# Mutating a minibinder against a Halobacteriales thioredoxin

The target was thioredoxin from Halobacteriales.

Target sequence: MTTAEELDRPVPLDSQTELDDFLANHDRVLVEFYTDGCGICQSMEPVLSGVARSADVAVATMNPRDDPPLVEEYDVRSVPKLLYFEDGDLVDTREDGFVPADDLLELIGE

Starting binder sequence: SRERAERAYAEFIERNDSPEAIELRREARAVLESGGDRRALERLRDRLREHIERYGGSAEIEYLYARVLAA

The predicted pose of the binder on its target:
């Protein structure tokens, strides 16, 4: 009933299948890989929430614990790892730590 | 392959999400926030370096290592 909720905050996904569906339903997608013990990932939460609310991009979060093969599939070596997709194609990534809002907007072409 | 995917995940966990990695990051953060006595910083420097050498670097561990070196 509340379509505004889908785009106002990051969506947790827990498998490759859910990611594939998410990519099929949204033209521009930003994914964060995280783990529960990741302090920088916790610091990213308000940044990702802000981008989900202010930019035309669907934002998702994924913990590889839920689908371990994702690590090899997306070459996840450290967290947070950000992946930006356009029309289902991986366009760019970041894996070097905290990403401020302005840098994240540049990653997604805004 | 399944074997390669399993090995990649195990290495990822050791680097990023093992009890050792989690505790090391927590301790480094606490010492840096407290103003860090010299001996505590030297022990952390050594532990962070050894973790990087053994498991490979991660964004947070490398960030904390740089912070400890600068302190």
């Amino acid at each position: 009933m509340t379509t505004a909720e889908e785009l106002d905050r990051p969506v947790p996904l827990d498998s490759q299948t859910e990611l594939d569906d998410f990519l099929a339903n949204h033209d521009r997608v930003l994914v964060e890989f995280y783990t529960d013990g990741c302090g920088i990932c916790q610091s990213m939460e308000p940044v990702l929430s802000g981008v989900a609310r202010s930019a035309d991009v669907a934002v998702a979060t994924m913990n590889p614990r839920d689908d371990p093969p994702l690590v090899e599939e997306y070459d996840v070596r450290s967290v947070p790892k950000l992946l930006y997709f356009e029309d289902g194609d991986l366009v760019d990534t970041r894996e070097d730590g905290f990403v401020p809002a302005d840098d994240l907007l540049e990653l997604i072409g805004e | 392959s399944r074997e390669r995917a399993e090995r990649a995940y195990a290495e990822f966990i050791e680097r990023n999400d093992s009890p050792e990695a989690i505790e090391l990051r927590r301790e480094a953060r606490a010492v840096l926030e407290s103003g860090g006595d010299r001996r505590a910083l030297e022990r952390l420097r050594d532990r962070l370096r050894e973790h990087i050498e053994r498991y490979g670097g991660s964004a947070e561990i490398e960030y904390l290592y740089a912070r400890v070196l600068a302190a």

All structures and changes in binding described here were computed, and none was measured.

## Helix 3 and the contact at target Arg77

In trial 1, L44M with H51F appeared to improve predicted binding over the starting design. Both positions lay in binder helix 3, and neither made a lasting contact with the target before or after mutation, so the contacts did not explain the gain. The pair was carried forward, and this design became the reference, the best so far and the basis for the next trial.

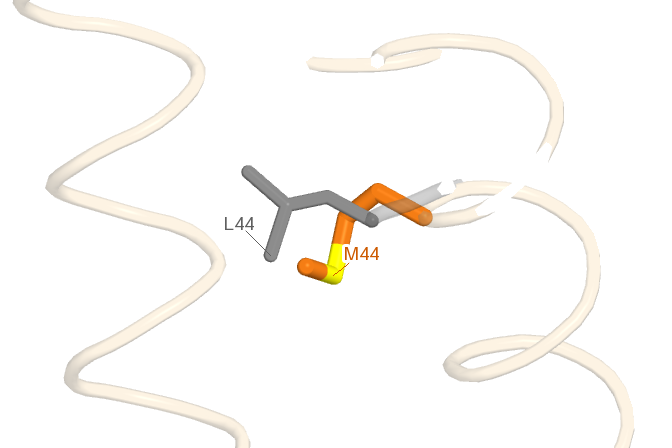
L44M, with no target residue near enough to draw; in close-ups the old side chain is gray, the new one orange and target residues blue. Throughout, dashed lines are the polar contacts of just the one model drawn; only those that persist from model to model count as bonds in the text.

In terms of predicted binding, S1A with R15Q in trial 2 was a large step backward from the reference. The binder's terminal Ser1 had only grazed target Glu72, whereas Arg15 in helix 1 had hydrogen-bonded to the backbone of target Arg77, despite their like charges. The variant could not be placed reliably on the target. Arg15 seemed the likelier loss, but the two mutations were not separated.

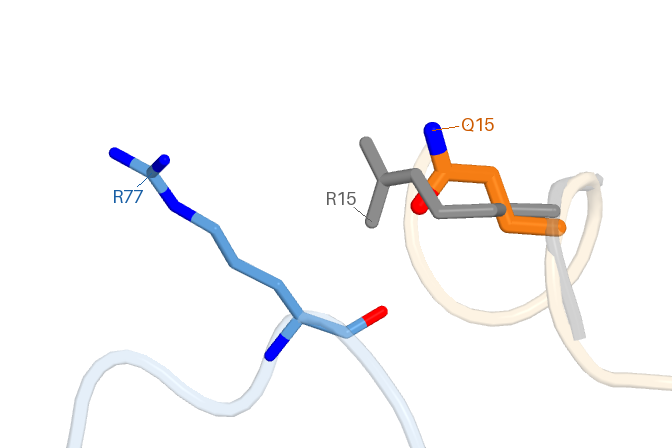
R15Q beside target Arg77.

## Helices 2 and 4 around target Gly37 to Ile40

With A59T and E60D in trial 3, predicted binding fell sharply. In binder helix 4, Thr59 kept the backbone hydrogen bond to target Ser78, added a side-chain bond to it, and packed on target Gly97 instead of Asp96. Binder Asp60 still lay against target Ile40 but lost the bond to the Gly39 backbone. Aspartate has glutamate's charge on a shorter arm, so reach may have mattered, though the branched threonine could also have contributed.

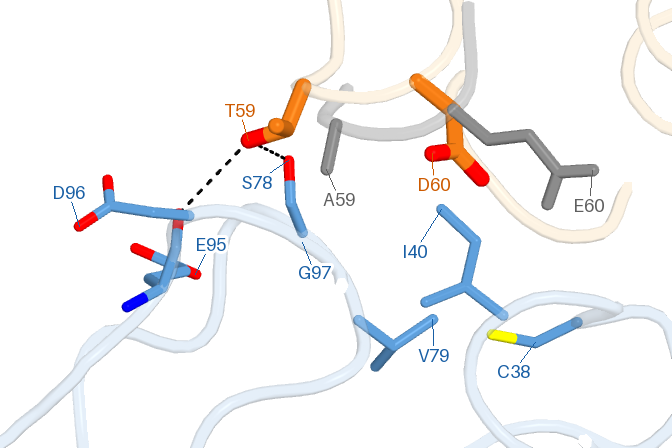
A59T and E60D with target Ile40, Ser78, Asp96 and Gly97.

The R4E and E60S variant of trial 4 was predicted to engage the target far less strongly than the reference did. Binder Arg4 had formed a salt bridge with target Glu72, and binder Glu60 had met target Gly39 and Ile40. No dependable arrangement emerged for the variant. A glutamate would plausibly repel Glu72, and serine has little reach, so separate parts of the interface may have suffered together.

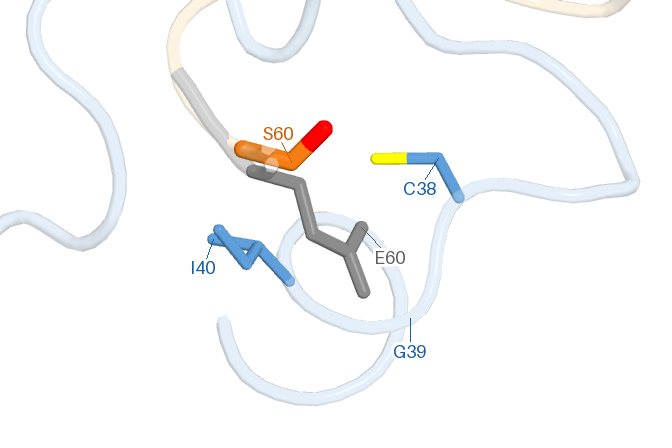
E60S beside target Cys38, Gly39 and Ile40.

For R25K with A59S, the verdict in trial 5 was weaker predicted binding. In binder helix 2, Arg25 had hydrogen-bonded to the backbone of target Gly37, which lysine merely brushed. Binder Ser59 kept its backbone bond to target Ser78 and added bonds to that serine and the target's Gly97 backbone. As in trial 3, extra hydrogen bonding at position 59 came without an overall gain, perhaps because a hydroxyl must shed water to make such bonds.

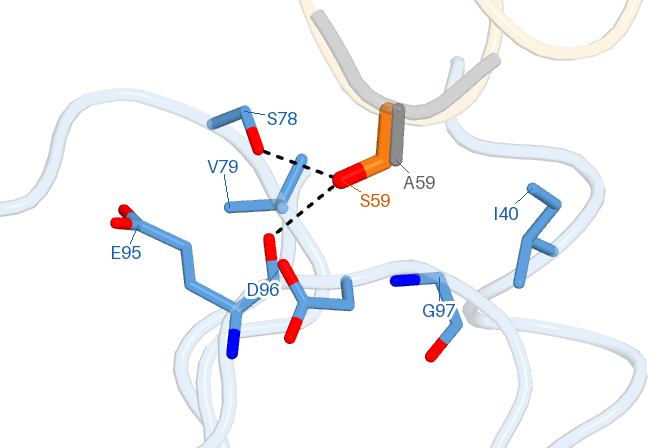
A59S among target Ser78, Asp96 and Gly97.

In trial 6, R25M appeared to strengthen predicted binding. Binder Met25 also gave up the bond to target Gly37, but binder Glu60 now packed on target Gly39 and bonded to the Ile40 backbone, while binder Asn16 reached the backbone of target Val79. Binder Ala5 and Ala59 lost their packing on target Pro69 and Asp96, respectively. Since methionine itself hardly met the target, the benefit was probably indirect, perhaps a better seating of Glu60. R25M joined the reference.

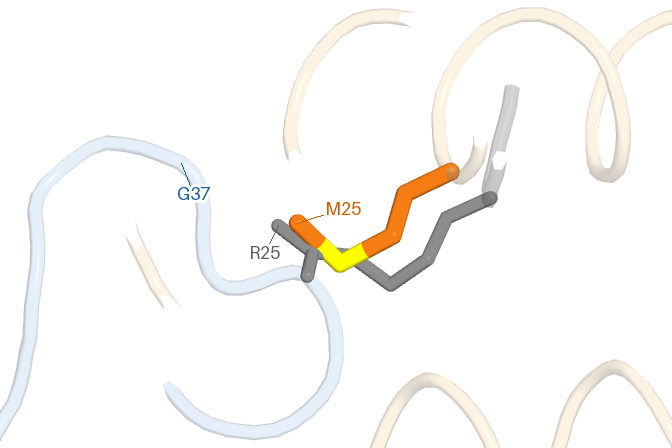
R25M near target Gly37.

As for E60W in trial 7, its predicted binding was a major setback from the new reference. Binder Glu60 had hydrogen-bonded to the backbone of target Gly39 and Ile40, and with tryptophan there the complex had no well-defined geometry. Those target residues sat at the start of a helix, where exposed amide groups typically welcome a carboxylate. A bulky indole presumably could not serve as their acceptor.

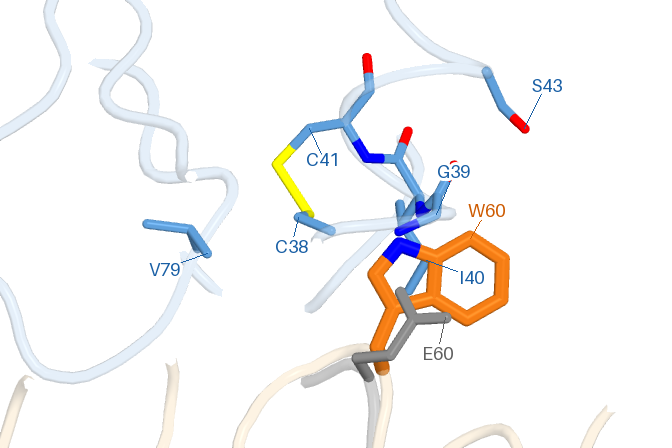
E60W laid onto the earlier design's pose, near target Cys38, Gly39, Ile40 and Cys41.

## Helix 1 and the contacts at target Gly39 and Ile40

What happened with S1R and A5L in trial 8 was that modelled binding dropped steeply. Binder Arg1 found no stable partner, and Leu5 packed on target Glu72 as alanine had. Further along, binder Tyr9 lost target Pro64 and Val71, while binder Ile13 and Asp17 gained contacts with target Arg65. The larger leucine may have shifted helix 1, although its effect was not isolated.

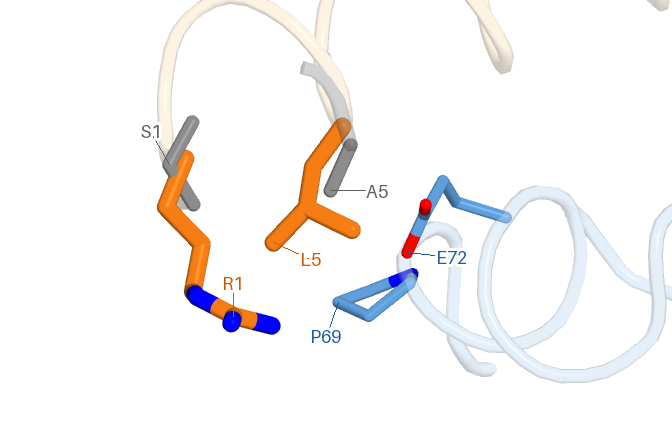
A5L and S1R with target Pro69 and Glu72.

The R29W and E60P variant of trial 9 held the target less strongly than the reference did in the prediction. In binder helix 2, Trp29 lost the bond that arginine had made to the backbone of target Gly37. Binder Pro60 still packed on target Ile40, but its ring offered no acceptor for the nearby amides. Binder Tyr9 again left target Pro64 and Val71, suggesting that the disturbance spread across the interface.

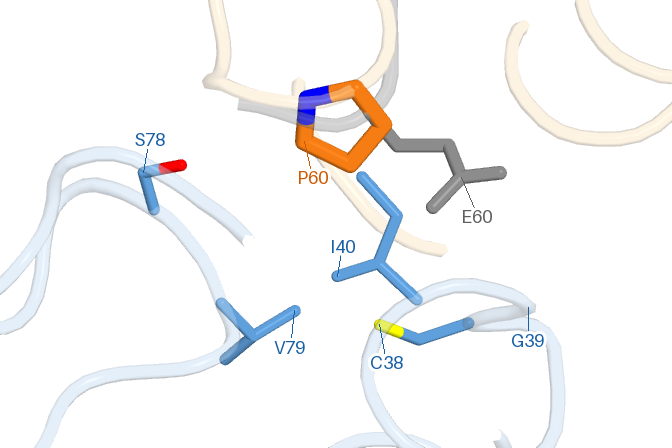
E60P beside target Cys38, Gly39 and Ile40.

Trial 10, Y9E, came down to much weaker predicted binding. From binder helix 1, Tyr9 had lain across target Pro64, Arg65, Pro68 and Val71, and the variant gave no trustworthy bound structure. Prolines and valine offer a nonpolar surface well suited to an aromatic ring. A carboxylate probably could not replace that packing, even with the target's arginine close by.

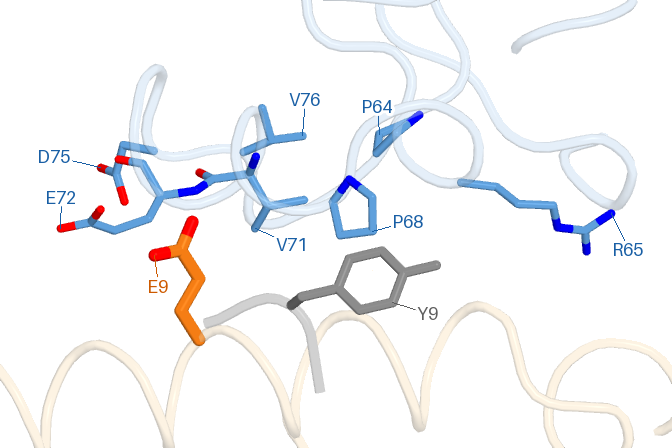
Y9E laid onto the earlier design's pose, near target Pro64, Arg65, Pro68 and Val71.

In trial 11, A8T appeared to impair predicted binding. Binder Ala8 had rested against target Glu72, and threonine kept that contact while also reaching target Val71. The contacts alone did not explain the decline. Threonine's branched, polar side chain is less comfortable in a helix than alanine's, which may have outweighed the added packing.

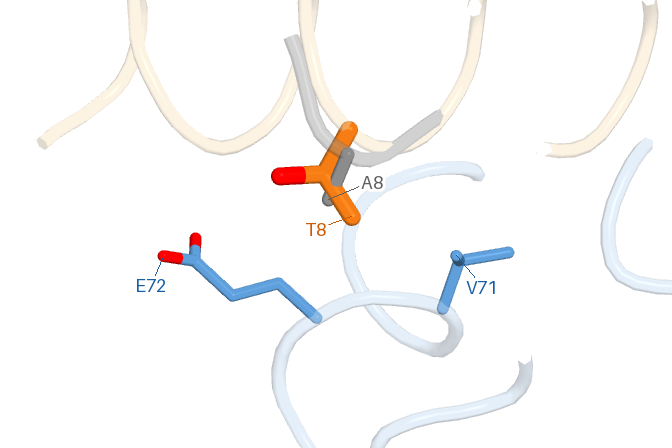
A8T beside target Val71 and Glu72.

In terms of computed binding, R15A with E60R in trial 12 was a long step back. The mutations removed the binder side chains that had bonded to the target backbone at Arg77 and at Gly39 and Ile40, and the variant's placement was uncertain. Arginine donates hydrogen bonds where the target seemed to need an acceptor, though the loss of binder Arg15 may have added to the damage.

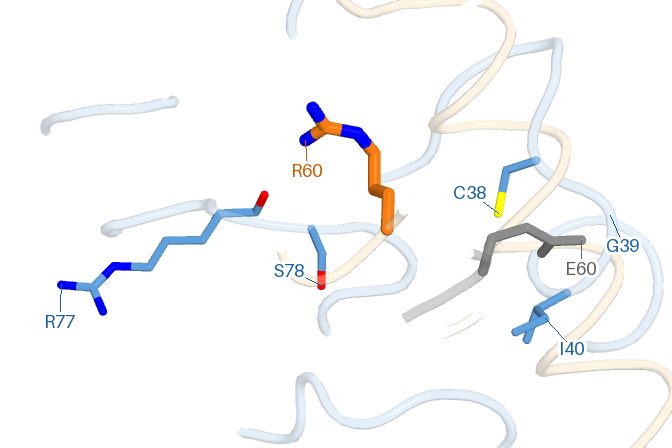
E60R laid onto the earlier design's pose, near target Gly39, Ile40, Arg77 and Ser78.

With E60K in trial 13, predicted binding went down a long way. The bonds from binder Glu60 to target Gly39 and Ile40 were forfeited, and again no convincing complex formed. Here the charge reversal stood alone, showing that it was sufficient for a large loss. A positive amine was presumably a poor match for the partial positive charge at the start of the target helix.

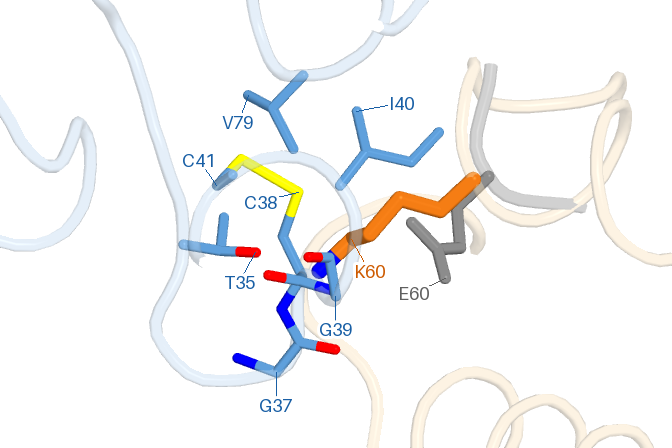
E60K laid onto the earlier design's pose, near target Cys38, Gly39, Ile40 and Cys41.

## The surface around target Thr35, Gly37 and Val79

The N16Q and A59R variant of trial 14 was expected to engage the target much more weakly than the reference. Asn16 in binder helix 1 had bonded to the backbone of target Arg77 and Val79, while binder Ala59 sat lightly among target Ile40, Ser78, Val79 and Glu95 to Gly97. The variant had no reliable orientation. Arginine may have overfilled that space, or the longer glutamine may have misplaced its amide.

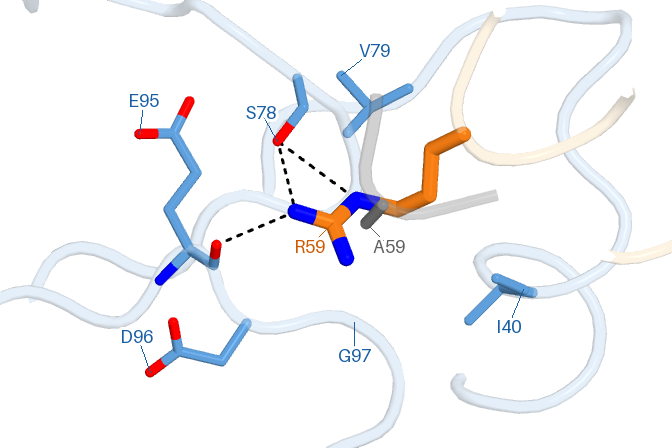
A59R among target Ile40, Ser78, Val79, Glu95, Asp96 and Gly97.

For F12Y with R29Y in trial 15, the upshot was poorer predicted binding. Phe12 in binder helix 1 had nestled among target Thr35, Pro64, Val71, Val76, Arg77 and Val79. Tyrosine kept the proline and valines but lost Thr35 and Arg77. Binder Tyr29 gave up the bond to target Gly37 and only skimmed Gly39 and Ile40. Either that lost bond or a hydroxyl in a largely nonpolar pocket could have been responsible.

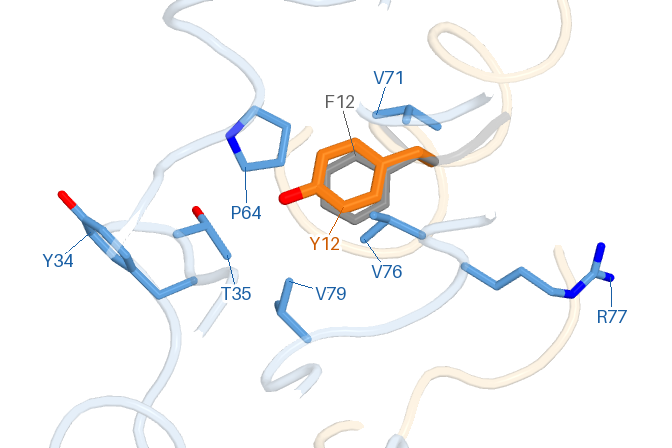
F12Y among target Thr35, Pro64, Val71, Val76, Arg77 and Val79.

In trial 16, Y9Q with D17Y appeared to weaken predicted binding severely. Asp17, in the binder loop after helix 1, had packed on target Thr35 and formed a salt bridge with target Arg65. The variant lacked both that charge and the ring of binder Tyr9, and its position on the target was unresolved. This fitted the need for a ring suggested by trial 10, without separating the two losses.

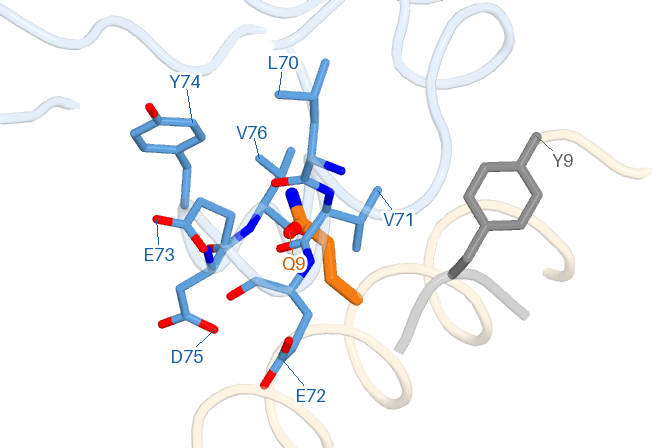
Y9Q laid onto the earlier design's pose, near target Val71, Glu72 and Val76.

Judged by predicted binding, E14A with I22N in trial 17 was an improvement over the reference. Position 14 in binder helix 1 made no persistent target contact in either form, and Asn22 in helix 2 only just reached target Gly37. Binder Asn16 even lost its bond to target Val79, so the contacts did not account for the gain. Alanine's preference for helices may have helped. Both mutations entered the reference.

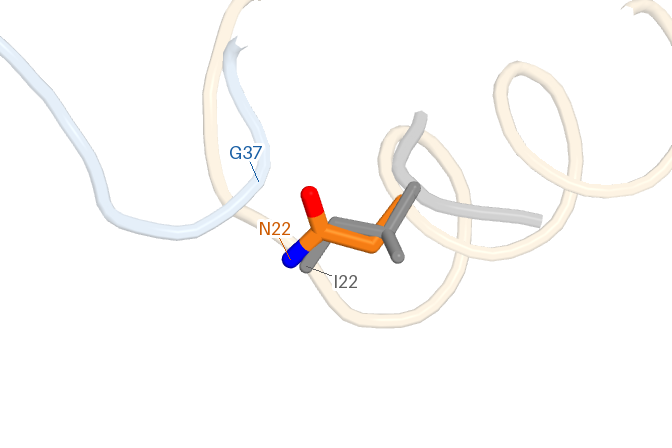
I22N near target Gly37.

What happened with R15Q and E60Q in trial 18 was that computed binding declined greatly. Binder Gln15 lost the bond to the backbone of target Arg77. Binder Gln60 packed on target Cys38 and Ile40 and still bonded to Gly39, but no longer to Ile40, and binder Arg29 let go of target Gly37. A neutral amide seemed an incomplete substitute for the carboxylate, although R15Q had also been part of the large loss in trial 2.

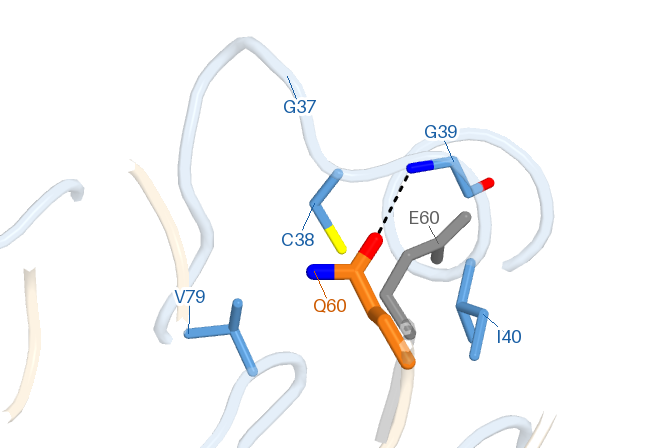
E60Q beside target Gly37, Cys38, Gly39 and Ile40.

The F12L variant of trial 19 was predicted to engage the target far less strongly than the reference did. Binder Leu12 packed along target Val76 to Val79 but no longer reached Thr35, Pro64 or Val71. Its neighbours in helix 1 picked up some packing, yet binder Tyr9 lost target Pro68, and binder Arg29 and Glu60 lost their bonds to target Gly37 and Gly39, respectively. The pocket apparently needed the breadth of a ring as well as a nonpolar surface.

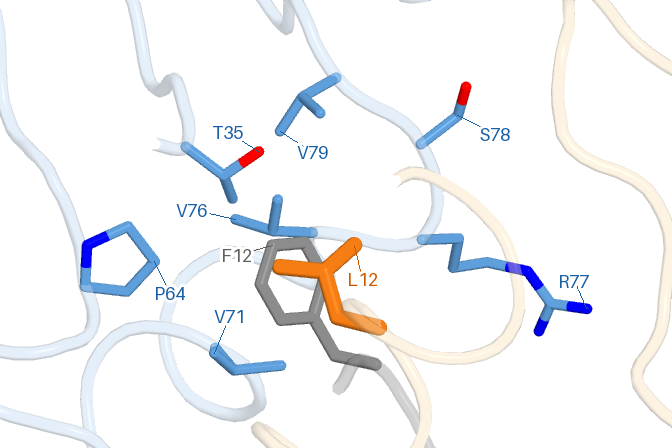
F12L among target Thr35, Pro64, Val71, Val76 and Val79.

## The interface as a whole

The best design came from trial 17 and carried E14A, I22N, R25M, L44M and H51F. Its predicted binding was far better than that of the starting design, and its interface was modelled with confidence.

Final binder sequence: SRERAERAYAEFIARNDSPEANELMREARAVLESGGDRRALERMRDRLREFIERYGGSAEIEYLYARVLAA

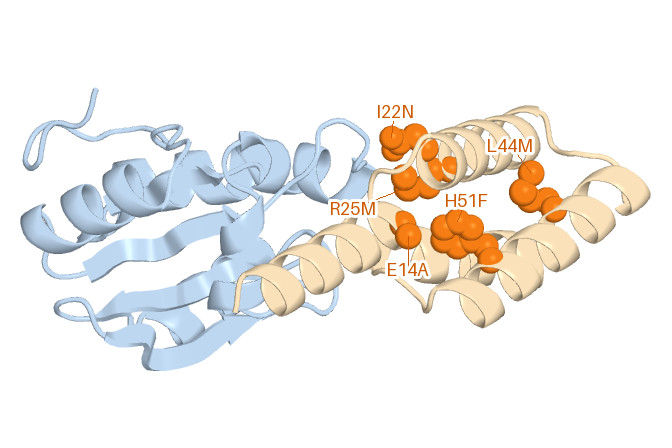
The whole final complex, with the target pale blue, the binder pale orange and side chains that differ from the start as orange spheres.

The predictions favored a binder with two aromatic anchors and an acidic one, each supported by single mutations. Binder Phe12 filled the pocket lined by target Pro64, Val71, Val76 and Val79, and binder Tyr9 covered the adjoining surface at target Arg65 and Pro68. Binder Glu60 offered a carboxylate to the backbone of target Gly39 and Ile40, beside binder Tyr63, which packed on that isoleucine. Every variant that replaced Glu60 fared worse.

Around those anchors, the predictions favored alanine at binder positions 5, 8 and 59, close against the target. They also favored keeping binder Arg4 opposite target Glu72, binder Arg15 and Asn16 on the backbone of target Arg77, binder Asp17 by target Thr35, and binder Arg29 at target Gly37. Apart from Ala8, these preferences rested on paired mutations and were less certain.

The changes to avoid were removing either anchoring ring, altering the acid and adding bulk at the close-set alanines, even where that created new contacts. The predicted gains all came from positions at the edge of the interface or away from it, with the anchors left in place.